# Refining a nanobody against a Pseudomonas CUB domain-containing protein

The target is a CUB domain-containing protein from Pseudomonas.

Target sequence: MKSPNAFFEAPFLHNTQSPYIMTYDEFLGGKLRCSVVARYPNKIGETLTFYLIADTPYPSLDIIEIYSEQELWGTNVDRTRFSELEGKQVHAFFVVTRDSTFVGFSAMLRFEILAQ

Starting nanobody sequence: EVQLQASGGGLVQPGGSLRLSCAASGITFRRYRMSWYRQAPGKQREVVATINVRGVTAYQDSVEGRFTISRDMAKNTVYLQMNSLKPEDTAVYFCNAVDAHVVDGDYWGQGTQVTVSS

This is the structural model for those sequences.
Amino acid sequence: MKSPNAFFEAPFLHNTQSPYIMTYDEFLGGKLRCSVVARYPNKIGETLTFYLIADTPYPSLDIIEIYSEQELWGTNVDRTRFSELEGKQVHAFFVVTRDSTFVGFSAMLRFEILAQ
Amino acid sequence: EVQLQASGGGLVQPGGSLRLSCAASGITFRRYRMSWYRQAPGKQREVVATINVRGVTAYQDSVEGRFTISRDMAKNTVYLQMNSLKPEDTAVYFCNAVDAHVVDGDYWGQGTQVTVSS
């Protein structure tokens, strides 16, 4: 797919030893972060949709409304929410929309969540 | 604005029990994932138990069946009941709060020392 209106950096793992591996224990407190750099004004009211694609029956996702001027956003990717991702290769990215209008999307992070 | 105060640590013999508490001000626990972490000397901080906004819990394998995380919404306090303690559980224990849809960074309490020795 060619570049859309905006292209964001890939999301990244928070508080993990490796940028590409979340260990079994780390999954208890797992978090995926992203930067929505203030390259354009008026971000409040936009929606971030995080996609977590793995070998599971259905895609895992989380939807977040931007409610402040902060640059860093995130979603909790932990065993209490996403236990189906344990032991999986996960491809993560996010899409930004405003009033159902496409704004942009991110590069993909590929990482693994280790099983015990 | 947000403050977390962990307490309840101490010295205990192997097989003993302790109950850690983490009282919060400046937030309502309803919208936060709460976790207990621990850090032994010379080791990286590790998460041992988590309770999410819907009350679902999960545990590190080494503590499952021995530790129970819970919370009291009226007291704005999260607990870690620690039973059948082992020397390997010796560490400084920290509570952690993370907004369910955050942005803002993690909030951390001061640690409380747990020492399990004969």
């Amino acid at each position: 797919m060619k570049s859309p209106n905006a292209f964001f950096e890939a999301p990244f793992l928070h508080n993990t030893q490796s940028p590409y591996i979340m260990t079994y224990d780390e999954f208890l407190g797992g978090k995926l972060r992203c930067s929505v750099v203030a390259r354009y004004p008026n971000k409040i009211g936009e929606t971030l949709t995080f996609y977590l694609i793995a070998d599971t029956p259905y895609p895992s996702l989380d939807i977040i409304e931007i409610y402040s001027e902060q640059e860093l956003w995130g979603t909790n990717v932990d065993r209490t929410r996403f236990s189906e991702l344990e032991g999986k290769q996960v491809h993560a990215f996010f899409v930004v929309t405003r009033d159902s209008t496409f704004v942009g999307f991110s590069a993909m992070l590929r990482f693994e969540i280790l099983a015990q | 604005e947000v403050q977390l105060q962990a307490s309840g640590g101490g010295l205990v013999q192997p097989g003993g029990s302790l109950r850690l508490s983490c009282a919060a001000s400046g937030i309502t626990f309803r919208r936060y994932r709460m976790s207990w972490y621990r850090q032994a000397p010379g080791k990286q901080r590790e998460v041992v138990a988590t309770i999410n906004v819907r009350g679902v819990t999960a545990y590190q394998d080494s503590v499952e069946g021995r530790f129970t995380i819970s919370r009291d919404m009226a007291k704005n306090t999260v607990y870690l009941q620690m039973n059948s303690l082992k020397p390997e559980d010796t560490a400084v224990y920290f509570c952690n709060a993370v907004d369910a849809h955050v942005v803002d960074g993690d909030y951390w309490g001061q640690g409380t020392q747990v020492t399990v020795s004969s």

All structures and outcomes here are computed, and none has been checked by experiment.

## 1. Arg33Tyr

Arg33Tyr likely makes a far poorer binder than the starting design. In CDR1, the binder's Arg33 forms a salt bridge with target Asp78 and hydrogen bonds to the backbone of target Gly29 and Gly30. The tyrosine variant cannot be placed reliably, suggesting that these bonds anchor the starting design.

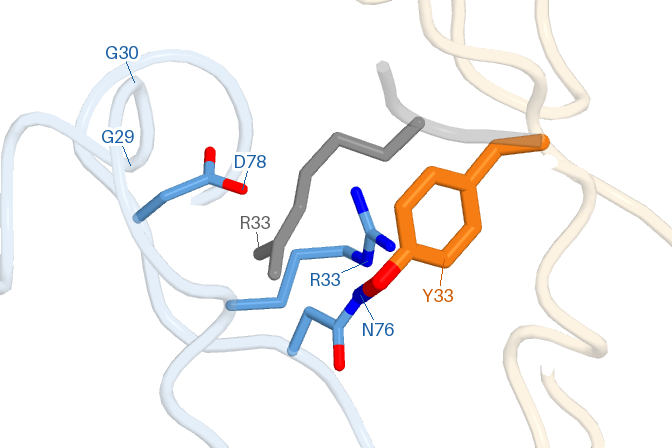
Arg33Tyr, with the old side chain gray, the new one orange, and target Gly29, Gly30, Asn76 and Asp78 blue. Throughout, dashed lines are the polar contacts of just the one model drawn; the description keeps to bonds found in a majority of the models.

## 2. Asp99His

Swapping in Asp99His is predicted to strengthen binding. In CDR3, Asp99 only grazes target Tyr67 and Asn76, whereas His99 hydrogen bonds through its backbone to target Lys31. Since that bond uses the main chain, histidine may help by changing how the loop sits. This design becomes the current lead.

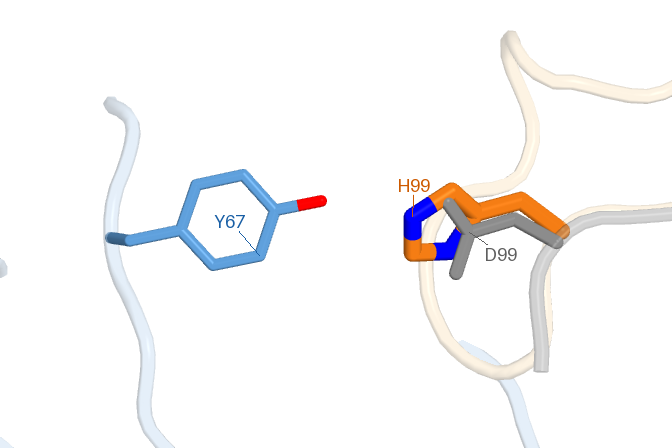
Asp99His with target Tyr67.

## 3. Ala58Trp + Val98Gln

The Ala58Trp + Val98Gln variant is expected to lose affinity. The pose shifts: CDR2 position 58 moves from target Arg79 to Gly30 and Lys31, and CDR3 position 98 from target Lys31 to Arg33. The binder's own Arg33 loses its salt bridge with target Asp78. Added bulk may displace the nanobody, though neither change is isolated.

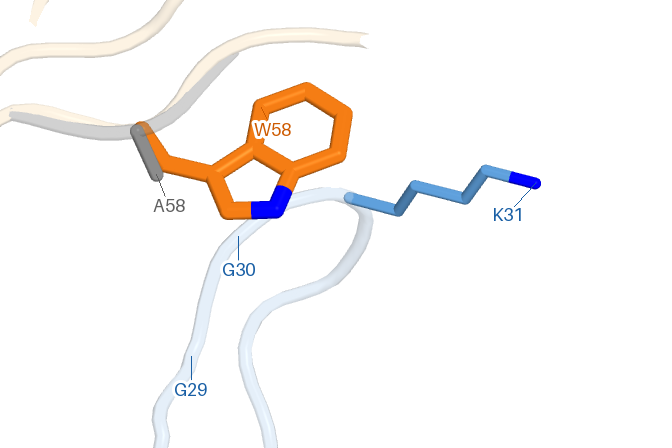
Ala58Trp with target Gly29, Gly30 and Lys31, the old binder laid onto the new pose.

## 4. Asn52Arg + Ala58Glu

With Asn52Arg + Ala58Glu, predicted binding falls far below the current lead's. In CDR2, Asn52 hydrogen bonds to the side chain and backbone of target Thr80, while Ala58 rests against target Arg79. No dependable complex emerges, perhaps because the longer, charged replacements cannot reproduce this close fit.

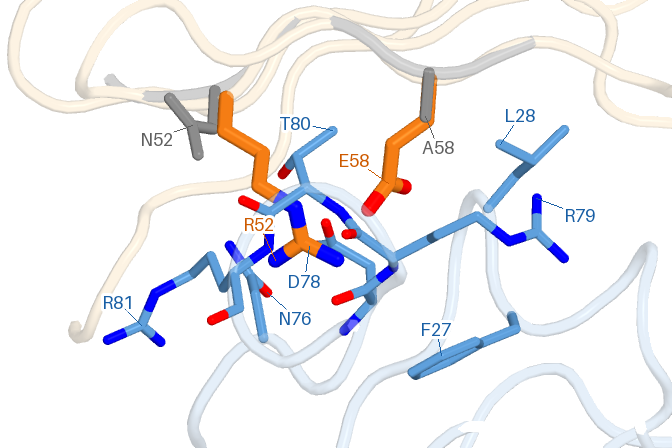
Asn52Arg + Ala58Glu laid onto the earlier pose, with target Arg79, Thr80 and Arg81.

## 5. Arg30Ser + Arg33Leu + Ala100Glu + Val102Ile

Introducing Arg30Ser + Arg33Leu + Ala100Glu + Val102Ile weakens modelled binding. Binder position 30 has no stable contact before or after. In CDR3, the Glu100 backbone bonds to target Asn76, and Ile102 adds packing against target Gln70. Binder Leu33, however, cannot keep arginine's salt bridge or hydrogen bonds, and binder Thr50 and Asp61 lose their bonds to target Leu28 and Tyr24. These losses appear to outweigh the gains.

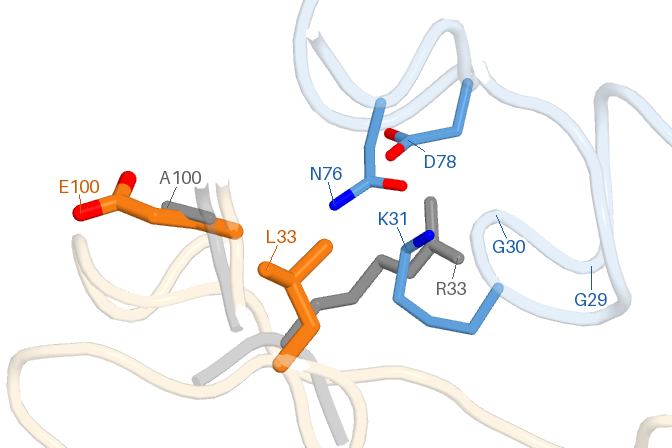
Arg33Leu + Ala100Glu with target Gly29, Gly30, Asn76 and Asp78.

## 6. Ala100Glu + Val102Ile

The Ala100Glu + Val102Ile variant gains predicted affinity and becomes the current lead. Glu100, like alanine, only skims target Gly74 to Asn76. Ile102 keeps valine's packing against target Tyr67 and Trp73 and also reaches Gln70, so its extra carbon may improve the fit, although either change could be responsible. By comparison, the CDR1 changes seem to have held back design 5.

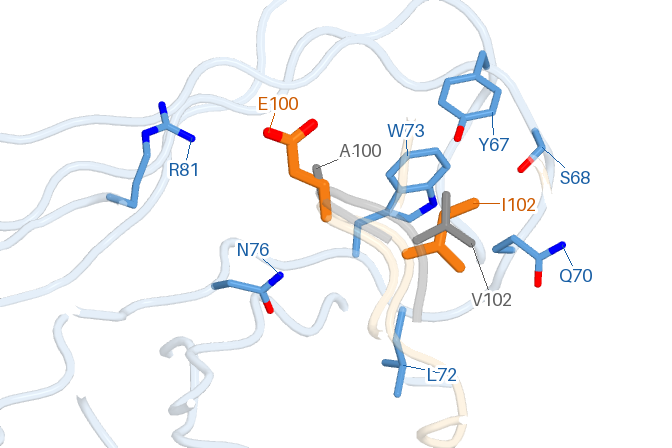
Ala100Glu + Val102Ile with target Tyr67, Gln70, Trp73 and Asn76.

## 7. Val98Asn

Val98Asn likely gives a poorer binder than the current lead. Valine lightly contacts target Lys31, Arg33 and Asn76. Asparagine gains a hydrogen bond to target Arg33, but the backbone of binder His99 loses the one it makes to target Asn76 in the current lead. A new bond need not be a net gain.

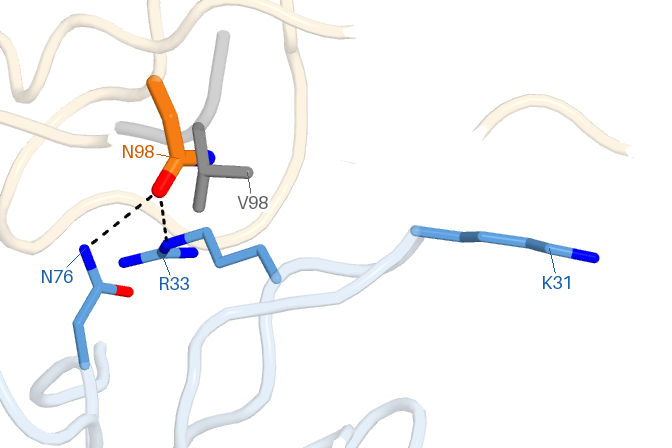
Val98Asn with target Lys31, Arg33 and Asn76.

## 8. Ala58Val + Glu100Ala + His101Asp + Ile102Val

Swapping in Ala58Val + Glu100Ala + His101Asp + Ile102Val is predicted to weaken binding greatly, leaving no reliable pose. The set undoes design 6 and enlarges the residue beside target Arg79. It also removes His101, which hydrogen bonds to target Asp62 and lies against Ile64 and Trp73. An aspartate there could repel Asp62, though its effect is not isolated.

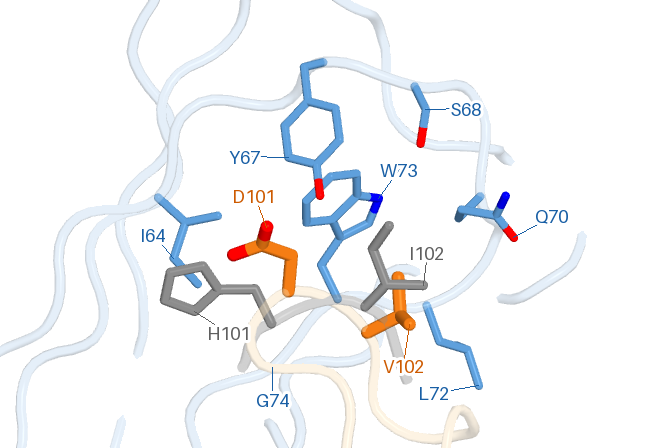
His101Asp + Ile102Val laid onto the earlier pose, with target Ile64, Tyr67 and Trp73.

## 9. Arg31Tyr + Ile102Met

The Arg31Tyr + Ile102Met variant is expected to lose much of its affinity. Binder Arg31 has no persistent contact in the current lead, while Ile102 nestles against target Tyr67, Gln70 and Trp73. Flexible methionine may fit less well than branched isoleucine, but the variant's placement is too uncertain to tell.

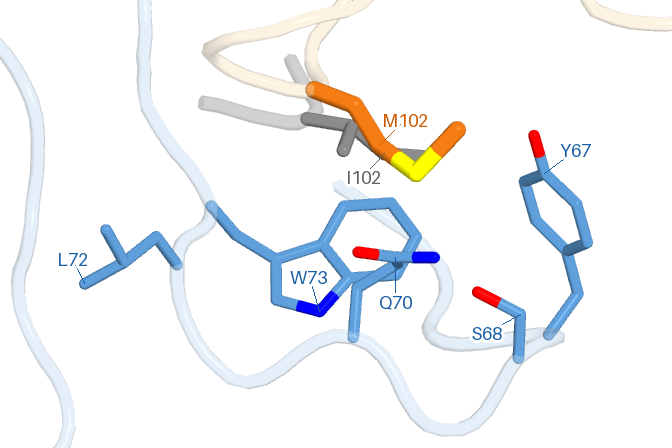
Ile102Met with target Tyr67, Gln70 and Trp73.

## 10. Thr50Asn + Tyr59Asp + Glu100Gln + Val103Thr

Thr50Asn + Tyr59Asp + Glu100Gln + Val103Thr likely yields a far poorer binder, with no trustworthy pose. Binder Tyr59 and Glu100 make only glancing contacts, but Thr50 bonds to the backbone of target Leu28, and Val103 sits against target His14, Arg33, Leu72 and Trp73. Putting a hydroxyl into that partly hydrophobic patch is one possible cost.

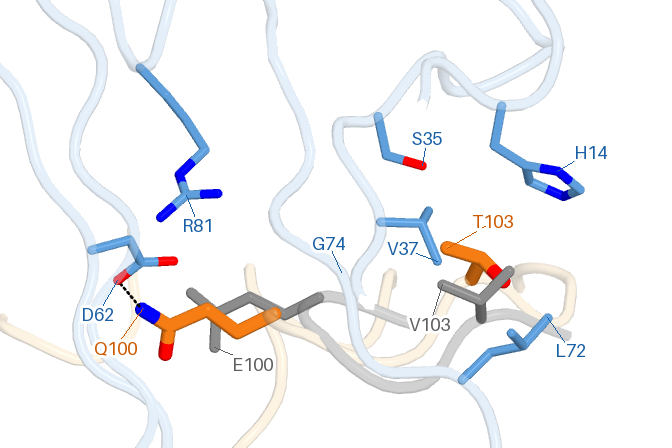
Glu100Gln + Val103Thr with target His14, Val37, Leu72 and Arg81.

## 11. Asp106Glu

Introducing Asp106Glu sharply weakens computed binding. In CDR3, Asp106 forms a salt bridge with target Lys31. Glutamate keeps the charge, yet the variant finds no convincing pose, suggesting that side-chain length matters here.

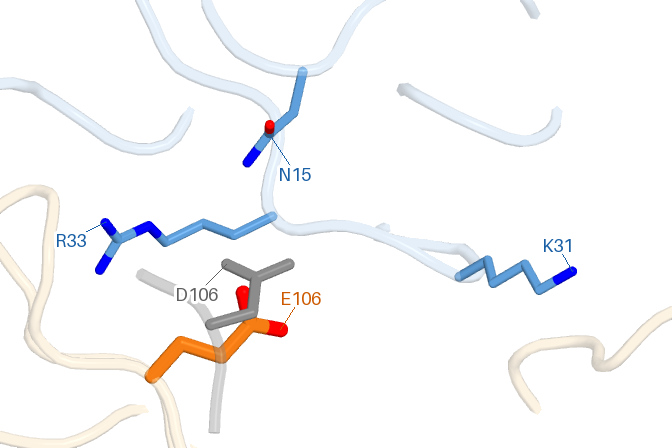
Asp106Glu with target Asn15, Lys31 and Arg33.

## 12. Val98Met

The Val98Met variant suffers a large drop in predicted affinity. Methionine presses against target Arg33, which valine only brushes, and binder Val47 and Val103 gain packing. Binder Thr50, however, loses its bond to target Leu28. The longer side chain may disturb the fit, but the contacts hardly explain so large a drop.

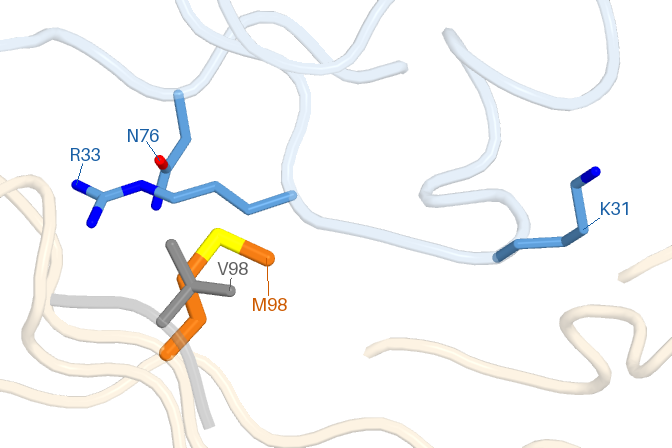
Val98Met with target Lys31, Arg33 and Asn76.

## 13. Val103Trp + Asp106Gln

With Val103Trp + Asp106Gln, expected binding is far poorer than the current lead's, and the pose is unresolved. Tryptophan may overfill valine's place beside target Leu72 and Trp73, while neutral glutamine cannot form the salt bridge to target Lys31. Either could contribute.

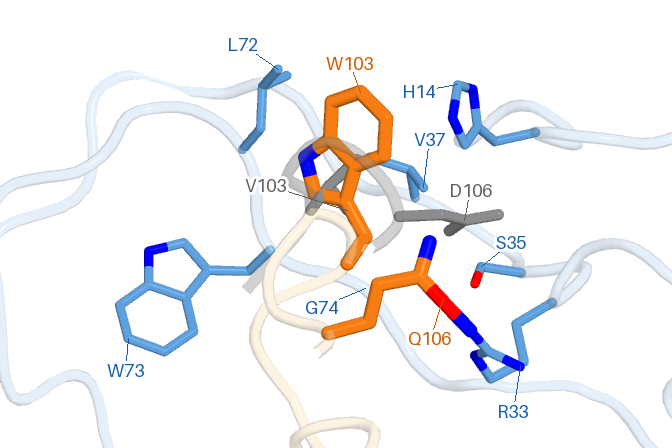
Val103Trp + Asp106Gln with target His14, Arg33, Leu72 and Trp73.

## 14. Arg33Tyr + Thr50Ser + Arg54Asp + Val98Asn

Swapping in Arg33Tyr + Thr50Ser + Arg54Asp + Val98Asn is predicted to strengthen binding, and this design becomes the current lead. The interface reorganizes around the target's Arg33. Binder Tyr33 gives up arginine's polar bonds to lie against target Arg33, Asn76 and Asp78. Ser50 hydrogen bonds to target Arg33 where threonine bonded to Leu28, and Asn98 flanks the same arginine while bonding to target Asn76. In CDR2, Asp54 just reaches target Arg81, a better charge match than Arg54, which had no lasting contact.

Binder Ser35 also bonds to target Arg33, and framework Tyr37 and Gln44 meet target Lys31, although binder His99 loses its bond to target Asn76. Arg33Tyr and Val98Asn each fare badly alone, so context evidently matters. Perhaps removing a positive charge and shrinking position 50 together admit the target's arginine.

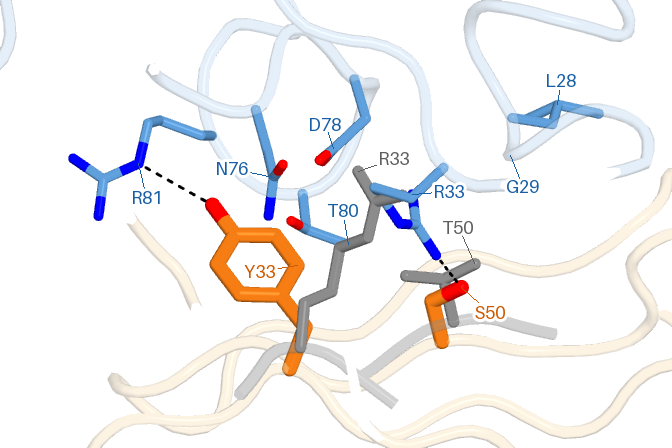
Arg33Tyr + Thr50Ser with target Leu28, Arg33, Asn76 and Asp78.

## 15. Asp106Glu

On this new background, the Asp106Glu variant is expected to lose a great deal of affinity. Both side chains merely graze target Leu32. Binder Asn98 loses its bond to target Asn76, and binder Asp61 trades packing against target Tyr24 for a salt bridge with Arg79. The local contacts offer no explanation, so the harm may be indirect.

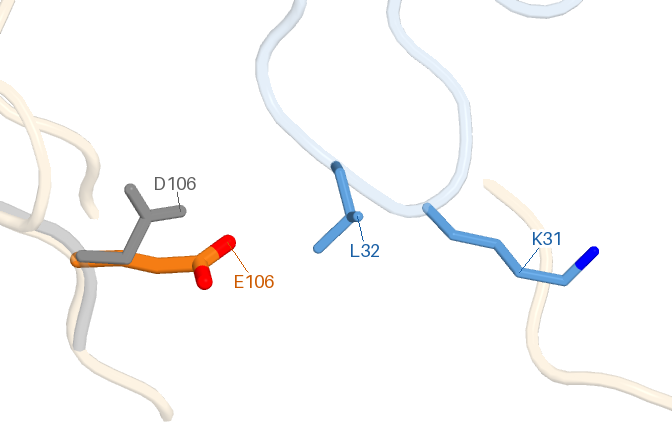
Asp106Glu with target Lys31 and Leu32.

## 16. Ser50Arg

Ser50Arg likely makes a far poorer binder than the current lead. Arginine gains a salt bridge with target Asp78 and contacts Thr80, but serine's bond to target Arg33 disappears. Binder Tyr33 and Ser35 also lose their hold on that residue, and framework Arg45 loses its bond to target Lys31. The new arginine plausibly crowds out and repels the target's.

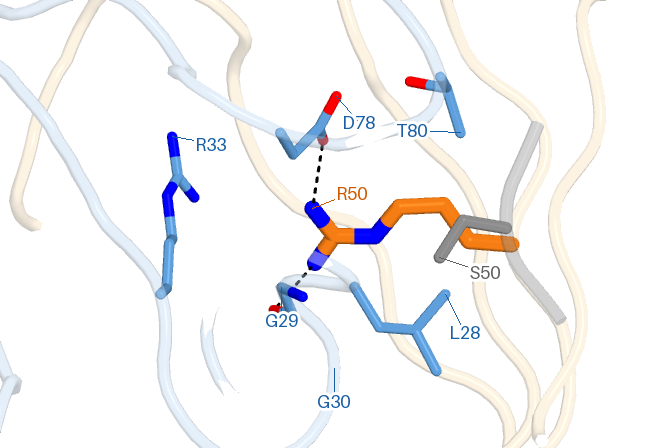
Ser50Arg with target Arg33, Asp78 and Thr80.

## 17. Thr57Ala + Asp106Glu

Introducing Thr57Ala + Asp106Glu leaves modelled binding much weaker. CDR2 position 57 skims target Thr80 either way, while position 106 loses its faint contact with target Leu32. Binder Arg45 loses its bond to target Lys31, and binder Asn52 and Ala58 lose packing against target Thr80 and Arg79. Design 15 suggests that Asp106Glu alone could account for the result.

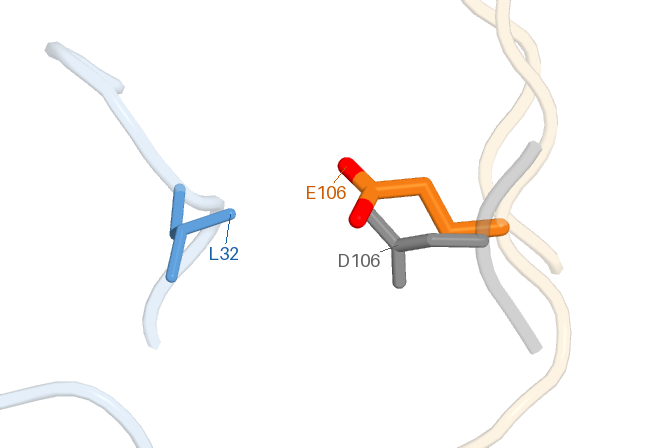
Asp106Glu with target Leu32.

## The best design and what the predictions favor

Design 14 is the best overall, with a confidently modelled interface and far better predicted binding than the start. It carries Arg33Tyr + Thr50Ser + Arg54Asp + Val98Asn + Asp99His + Ala100Glu + Val102Ile.

Final sequence: EVQLQASGGGLVQPGGSLRLSCAASGITFRRYYMSWYRQAPGKQREVVASINVDGVTAYQDSVEGRFTISRDMAKNTVYLQMNSLKPEDTAVYFCNANHEHIVDGDYWGQGTQVTVSS

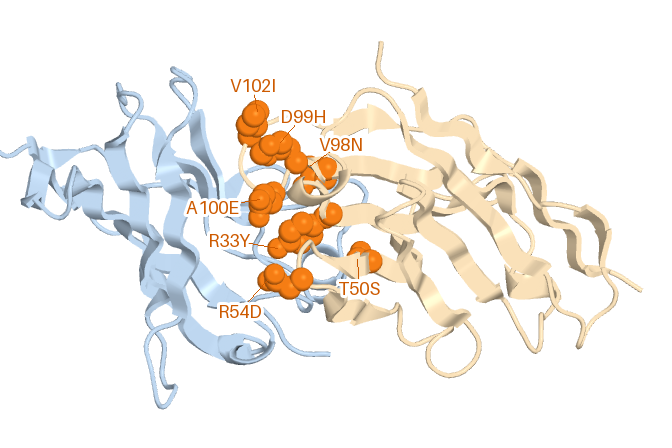
The final complex, with the target pale blue, the binder pale orange and side chains that differ from the start as orange spheres.

The predictions favor surrounding the target's Arg33 with uncharged binder residues that work as a set: aromatic Tyr33 and small, polar Ser35, Ser50 and Asn98. In CDR3, they favor histidines at 99 and 101, bonding to target Tyr67 and Asp62, and glutamate at 100, which ends up paired with target Arg81. Compact, branched hydrophobic residues at 102 and 103 suit the patch around target Trp73. Binder Asn52 and a small Ala58 hold target Thr80 and Arg79, while framework Tyr37, Arg45, Val47 and Asp61 engage the target between Tyr24 and Lys31.

The predictions disfavor arginine at binder position 50, methionine at 98, glutamate at 106, and introducing Tyr33 or Asn98 alone. Less certainly, since these changes appear only in combinations, they also argue against bulk at 52, 58 or 103 and a negative charge at 101.